# Nanobody variants against a bacterial DUF952 domain-containing protein

Target sequence: MIIYHIVTPEVWEKYKDENEYAAESLEAENFIHCSYRHQLDDVLDRYYRNQEKVLILHINPHLLTAKLVAEPSTKGEVYPHIYGRINKTAIVEVQERRLWNQR

Starting nanobody: EVQVVESGGGLVQPGGSLRLSCAASGFSLSEGGYSIGWYRQAPGNQHERVAIINKYGITNYPDSVKGRFTISRDNAKNTGYLQMNSLKSEDTAVYYCATARWEVDILIGTYWGQGTQVTVSS

A model of the two together, with the target as the first chain:
Amino acid sequence: MIIYHIVTPEVWEKYKDENEYAAESLEAENFIHCSYRHQLDDVLDRYYRNQEKVLILHINPHLLTAKLVAEPSTKGEVYPHIYGRINKTAIVEVQERRLWNQR
Amino acid sequence: EVQVVESGGGLVQPGGSLRLSCAASGFSLSEGGYSIGWYRQAPGNQHERVAIINKYGITNYPDSVKGRFTISRDNAKNTGYLQMNSLKSEDTAVYYCATARWEVDILIGTYWGQGTQVTVSS
Repeated sequence: MIIYHIVTPEVWEKYKDENEYAAESLEAENFIHCSYRHQLDDVLDRYYRNQEKVLILHINPHLLTAKLVAEPSTKGEVYPHIYGRINKTAIVEVQERRLWNQR
Repeated sequence: EVQVVESGGGLVQPGGSLRLSCAASGFSLSEGGYSIGWYRQAPGNQHERVAIINKYGITNYPDSVKGRFTISRDNAKNTGYLQMNSLKSEDTAVYYCATARWEVDILIGTYWGQGTQVTVSS
């Protein structure tokens, strides 16, 4: 089952020559936030509305070197969290999503 | 007023121990889903994270302090702690407590204390 991570293009560009990706939350919370497919559109609508576009990383959990844990958010809904950097070999697609065309 | 305040710093001999406290007021660490981190800065250096405990109680440490420092939290007291054992002169720094709340991959809020001095000297 594919899980998804949302990143802005300017953040992703910083990792173009790296073997691993680390979201800023990894330093502050010990894990990287991901979403299941059914959660993705709600997350985009709630938190990324002010972005012209984002990149959606499609991640195969079987290829991750870091630990994947399904944990409840503060509001109780369970999300996939990656406790470590994401090896790029686990990222099977980088999808561009434009957000400002939704009027 | 929303703030975090460190205490427990001081002068200690090499090999000694100190326990730092990080008291939050004006917000709830547990209800808000905040992580607690300890950072240190020596003169002329950038901040170094020395411990983190997230809202699930999972901890992480850099190799420089692993095995010597232990972070914990007491949600009932709205307080985080850093137990520092086997202190060395290179541990001398101002120690800062920082709290952070993330929703998904978006930083919602962060609060930093003003720091407490730890000096390890004969």

All structures and binding outcomes here were predicted, and none was tested experimentally.

## Serine 35 to arginine

Binder Ser35 in CDR1 (numbered sequentially along the chain) became arginine. Its contacts were unknown because the starting design, the initial reference, could not be placed reliably on the target. The candidate underperformed the reference in predicted binding. It could not be placed either, so no contacts explained the loss.

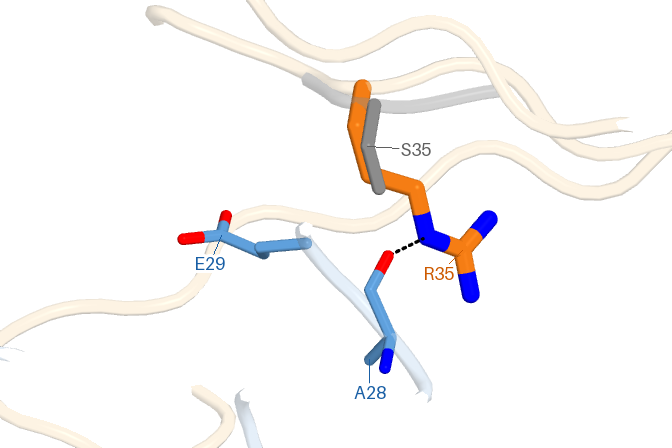
Binder serine 35 (gray) to arginine (orange), with target Ala28 and Glu29 (blue). Throughout, dashed lines are the polar contacts of just the one model drawn; the description keeps to bonds found in a majority of the models.

## Glycine 32 to threonine and alanine 100 to methionine

This candidate enlarged Gly32 in CDR1 and Ala100 in CDR3, neither with known contacts. The mutations weakened the predicted complex. The pose remained uncertain, and their effects could not be separated.

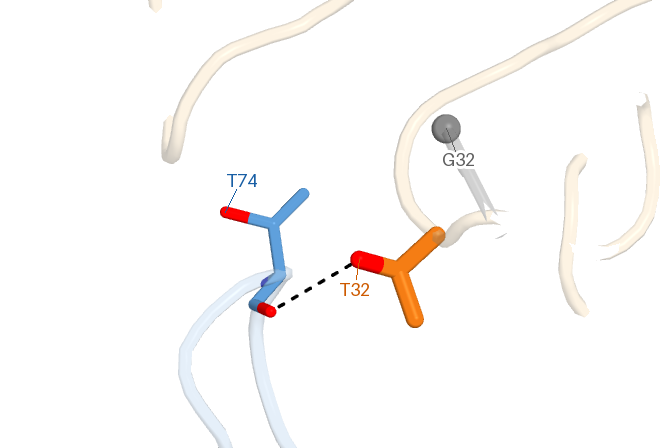
Glycine 32 to threonine, with target Thr74.

## Asparagine 54 to glycine

CDR2's Asn54, whose partners were undefined, lost its side chain. The predicted result was a loss of binding. No dependable pose showed why.

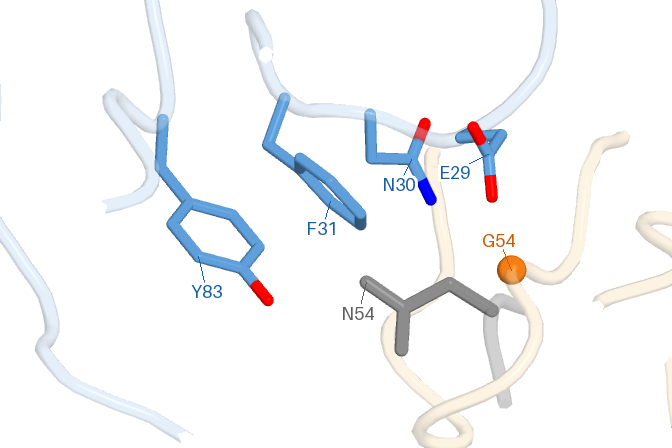
Asparagine 54 to glycine, with target Glu29, Asn30, Phe31 and Tyr83.

## Tryptophan 102 to glutamine and glutamate 103 to isoleucine

CDR3 gave up the rings of Trp102 and the charge of Glu103, both without established partners. Afterward, the modelled complex was less stable. Its geometry was too doubtful to implicate either mutation.

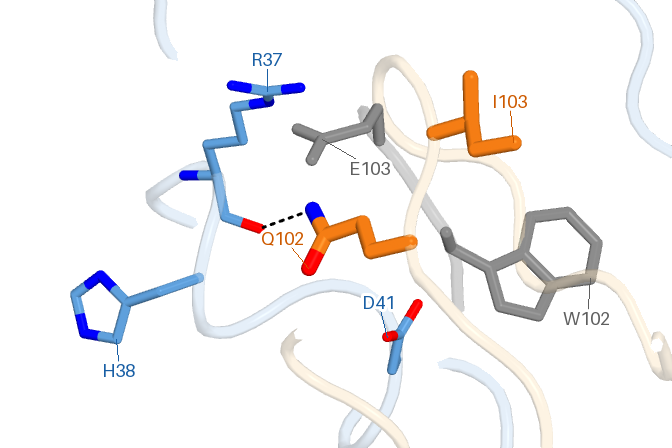
Tryptophan 102 to glutamine and glutamate 103 to isoleucine, with target Arg37, His38 and Asp41 and the old binder overlaid on the new pose.

## Tyrosine 56 to isoleucine

Tyr56 in CDR2, with no assignable contacts, became a branched aliphatic residue. The swap left the nanobody a weaker predicted binder. Its placement stayed unresolved, as did the cause.

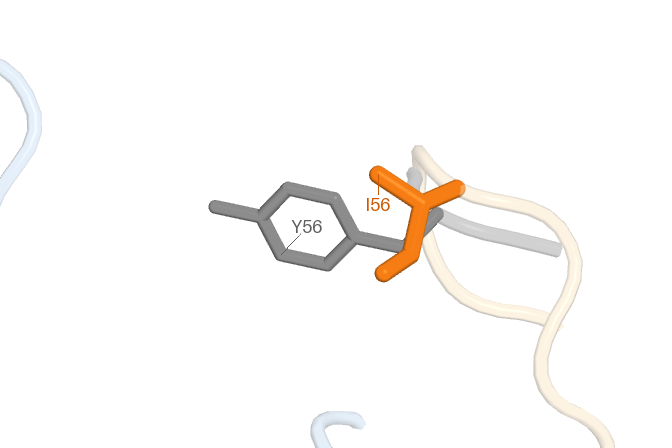
Tyrosine 56 to isoleucine, with the old binder overlaid on the new pose.

## Glycine 33 to threonine

Threonine replaced CDR1's Gly33, whose surroundings were uncertain. With this mutation in the reference, predicted binding declined. Threonine may have restricted the loop, though no reliable structure supported this.

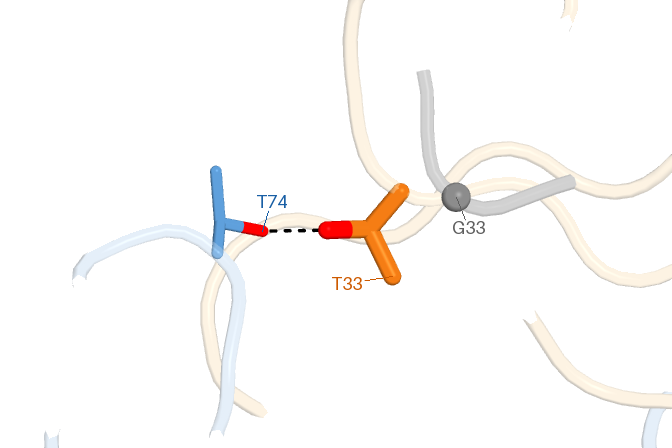
Glycine 33 to threonine, with target Thr74.

## Tyrosine 56 to glycine

Binder Tyr56, still without known partners, lost its whole side chain. The candidate fell short of the reference in predicted binding. No clear pose emerged, but alongside isoleucine, the result suggested that tyrosine's ring or hydroxyl mattered.

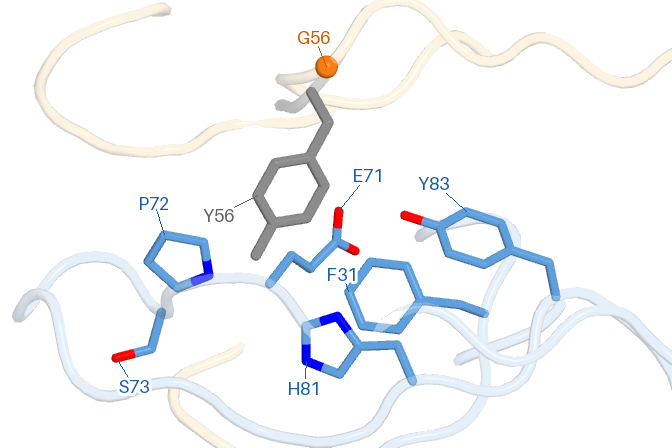
Tyrosine 56 to glycine, with target Phe31, Glu71, Pro72 and His81.

## Asparagine 54 to histidine

An imidazole ring replaced the amide of binder Asn54, whose contacts were unknown. The computed complex weakened as a result. Its arrangement was too uncertain to supply a reason.

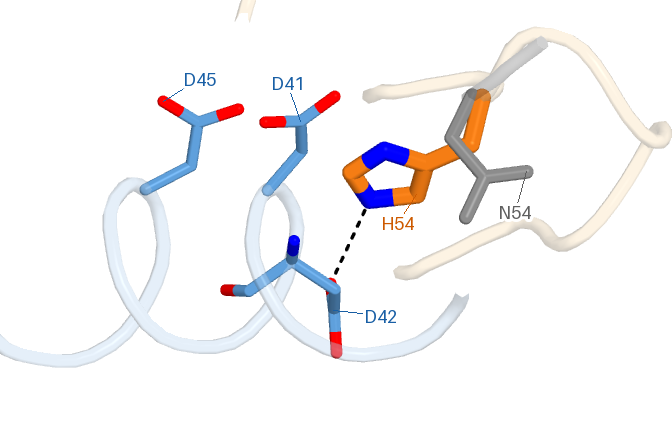
Asparagine 54 to histidine, with target Asp41, Asp42 and Asp45 and the old binder overlaid on the new pose.

## Glycine 33 to asparagine and alanine 100 to glycine

Binder Gly33 gained an amide side chain and Ala100 lost its methyl group; neither had defined contacts. The binding prediction was a loss. Without a settled pose, neither mutation could be singled out.

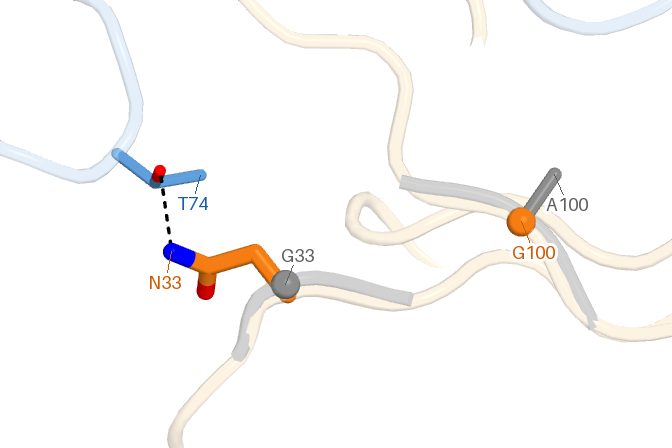
Glycine 33 to asparagine and alanine 100 to glycine, with target Thr74 and the old binder overlaid on the new pose.

## Asparagine 54 to threonine

Binder Asn54, its partners still unassigned, became a branched polar residue. The predicted complex was then less stable. Contacts remained unclear, but losses with glycine, histidine and threonine suggested a preference for asparagine's shape and amide.

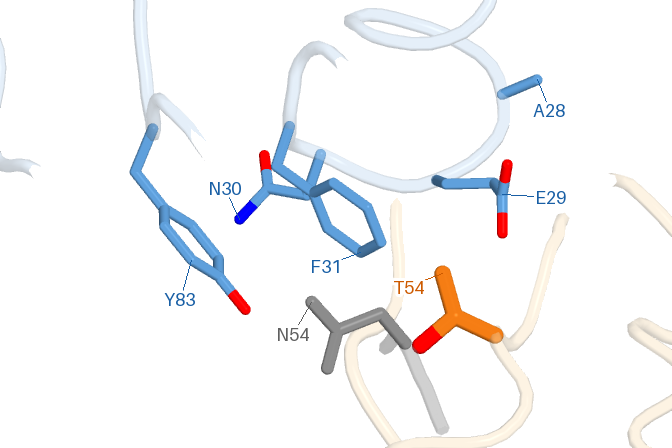
Asparagine 54 to threonine, with target Glu29, Asn30, Phe31 and Tyr83.

## Tyrosine 56 to valine

Valine replaced binder Tyr56, which had no established contacts. The exchange produced a weaker binder in the prediction. Though again unplaced, the candidate added evidence that aliphatic groups could not substitute for tyrosine. The starting design remained the reference.

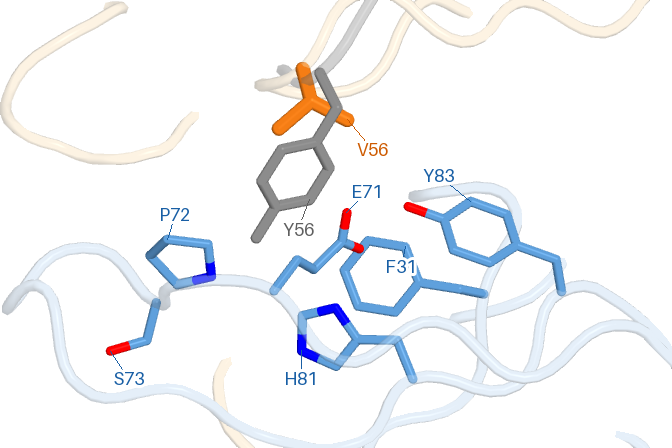
Tyrosine 56 to valine, with target Phe31, Glu71, Pro72 and His81.

## Isoleucine 58 to arginine

CDR2's hydrophobic Ile58, with unknown partners, became positively charged. When arginine entered the reference, predicted binding improved, and the mutation was carried forward.

The nanobody now had a well-defined pose. Arg58 formed a salt bridge with target Glu71, lay against Val69 and Tyr83, and hydrogen-bonded to Tyr83. These polar bonds, unavailable to isoleucine's side chain, probably outweighed repulsion from nearby target Lys67.

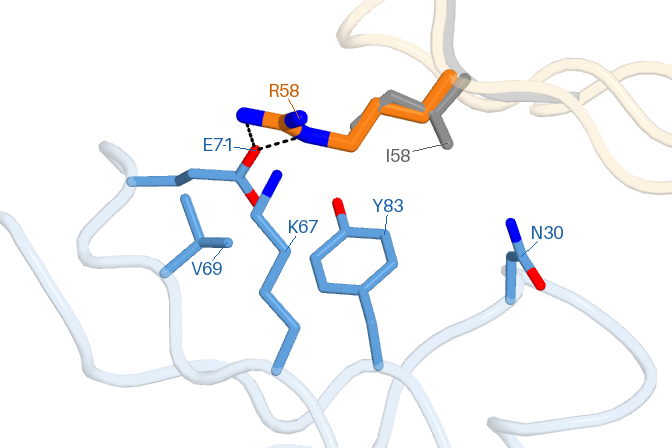
Isoleucine 58 to arginine, with target Lys67, Val69, Glu71 and Tyr83.

## Serine 35 to aspartate and tyrosine 56 to phenylalanine

This candidate made binder Ser35 acidic and removed the hydroxyl of Tyr56. Ser35 had hydrogen-bonded to the backbone of target Ala28. Tyr56 had rested against target Phe31, Glu71, Pro72 and His81, bonding to the Pro72 backbone.

Predicted binding fell far below the reference, and the pose became unreliable. Lost backbone bonds or repulsion from target Glu29 may have been responsible, but neither mutation was tried alone.

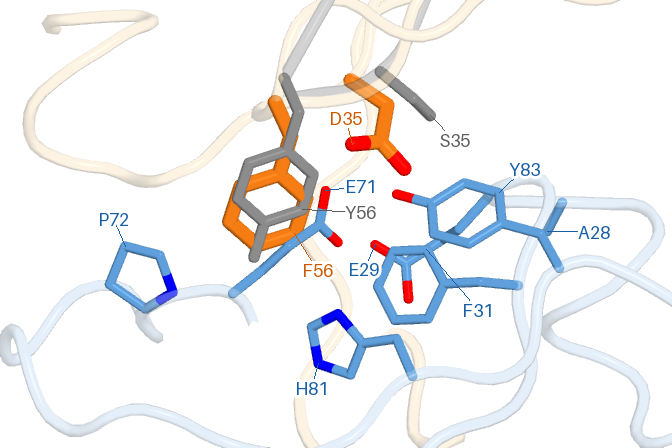
Serine 35 to aspartate and tyrosine 56 to phenylalanine, with target Ala28, Glu29, Phe31 and Pro72.

## Arginine 58 to tryptophan

Tryptophan replaced binder Arg58, which had engaged target Val69, Glu71 and Tyr83. The mutation greatly weakened the modelled complex. No trustworthy pose remained. Like isoleucine, tryptophan could not form the salt bridge, suggesting that hydrophobic bulk was insufficient here.

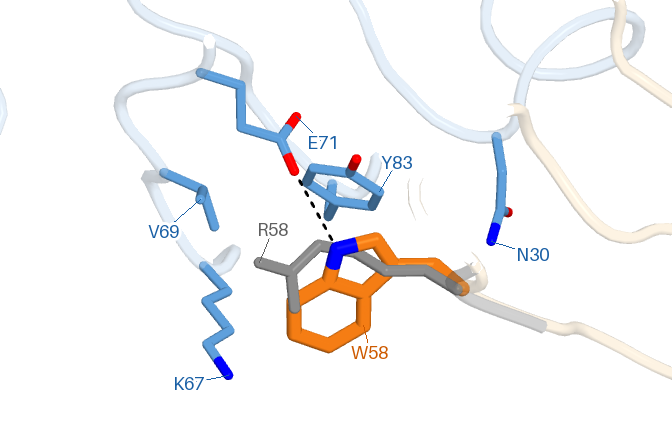
Arginine 58 to tryptophan, with target Lys67, Val69, Glu71 and Tyr83.

## Serine 28 to threonine and aspartate 105 to proline

CDR1's Ser28, with no persistent target contact, became threonine. CDR3's Asp105, which had touched and hydrogen-bonded to target Tyr48, became proline. The prediction was a large loss of binding, with no clear pose. Proline might have removed polar bonding or distorted the loop, although its effect was not isolated.

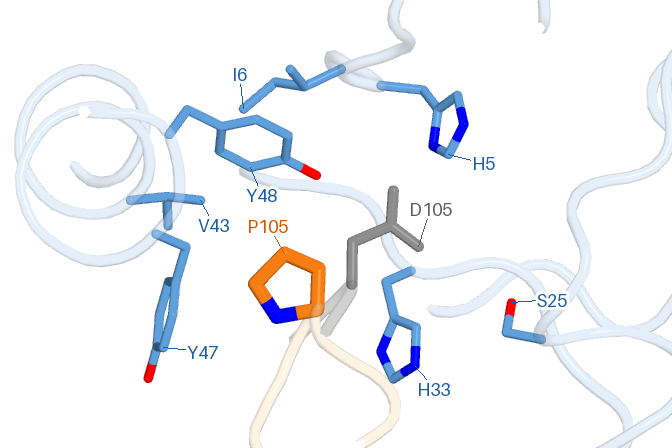
Aspartate 105 to proline, with target His5, Ser25, His33 and Tyr48.

## Threonine 110 to arginine

CDR3's Thr110, which had made no lasting contact, became arginine. The resulting complex was predicted to be more stable, and this candidate became the reference.

Arg110 formed a salt bridge with target Glu27 and leaned on Ala28, while binder Tyr39 gained a hydrogen bond to Glu27. Arginine's length and charge probably let it engage an acid beyond threonine's reach.

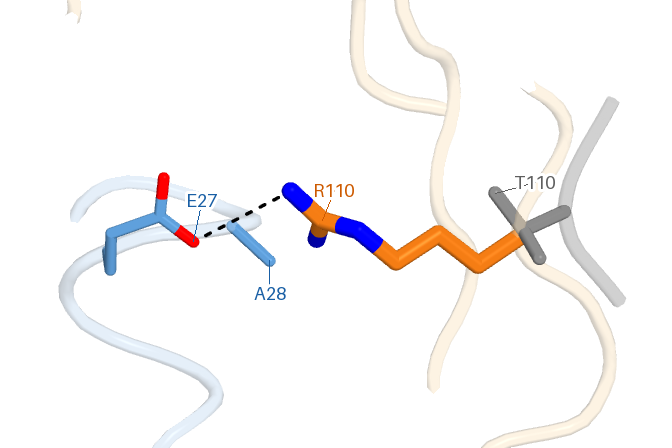
Threonine 110 to arginine, with target Glu27 and Ala28.

## Asparagine 60 to threonine

Threonine replaced CDR2's Asn60, a hydrogen-bond partner of target Asn30. The swap left an about equally good predicted binder and was not kept. Thr60 preserved the bond while other contacts came and went, suggesting that either small polar residue could serve.

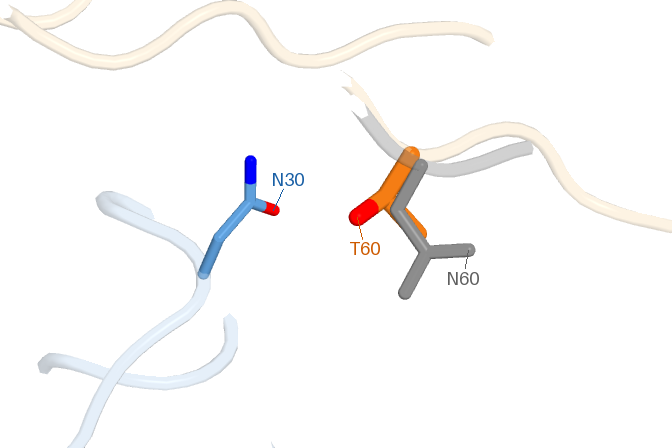
Asparagine 60 to threonine, with target Asn30.

## Threonine 59 to leucine and tryptophan 102 to methionine

Binder Thr59, which had only grazed target Asn30, became leucine, and Trp102 became methionine. The tryptophan had covered target Glu24, Ser25, Ala28, Glu29 and His33, its backbone hydrogen-bonding to Glu29. With both mutations introduced, predicted binding improved, giving a new reference.

Leu59 remained peripheral, and Met102 touched target Ser25, Ala28 and Glu29 without the backbone bond. Binder Val104 settled against target His33 but lost its backbone bond there and its contact with Tyr79. Binder Lys55 lost its bond to target Thr74. These contacts did not readily explain the gain, and neither mutation could be credited alone.

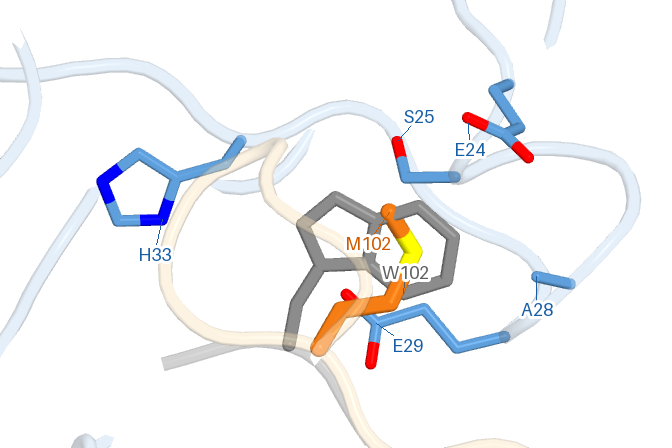
Tryptophan 102 to methionine, with target Glu24, Ser25, Ala28, Glu29 and His33.

## Methionine 102 to phenylalanine

Binder Met102, lying against target Ser25, Ala28 and Glu29, became aromatic. The candidate roughly matched the reference in predicted binding, so methionine stayed. Phe102 kept those contacts and added target Glu24, with some rearrangement elsewhere. The surface apparently accepted either hydrophobic side chain.

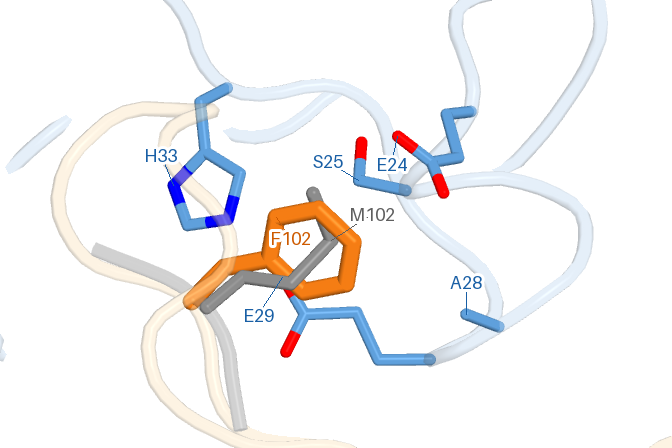
Methionine 102 to phenylalanine, with target Glu24, Ser25, Ala28 and Glu29.

## The design with Arg58, Leu59, Met102 and Arg110

The best design combined isoleucine 58 to arginine, threonine 59 to leucine, tryptophan 102 to methionine and threonine 110 to arginine. It ranked far above the start and had a confidently predicted interface.

Final nanobody: EVQVVESGGGLVQPGGSLRLSCAASGFSLSEGGYSIGWYRQAPGNQHERVAIINKYGRLNYPDSVKGRFTISRDNAKNTGYLQMNSLKSEDTAVYYCATARMEVDILIGRYWGQGTQVTVSS

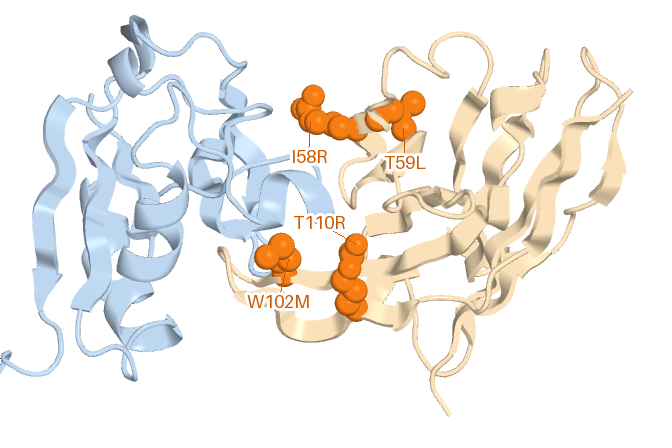
The final complex, with the target pale blue, the binder pale orange and the mutated side chains as orange spheres.

The predictions favored arginines at binder positions 58 and 110, facing target Glu71 and Glu27. They preferred binder Asn54 and Tyr56 to every replacement tried. In the final model, Asn54 hydrogen-bonded to target Tyr83 and the Glu29 backbone, while Tyr56 combined ring packing with a bond to the target's Pro72 backbone. Binder position 60 accepted asparagine or threonine, and position 102 methionine or phenylalanine.

The favored design also kept small binder residues, Ser35 and Ala100, against target Ala28. Binder Glu103, Val104 and Ile106 met target Tyr47, and binder Asp105 now bonded to target His5 and Ser25, though none of these CDR3 positions was varied alone.

The predictions argued against hydrophobic residues at binder position 58, arginine at 35 and threonine at 33. Aspartate at 35, phenylalanine at 56 and proline at 105 also warranted caution, though that evidence came only from paired mutations.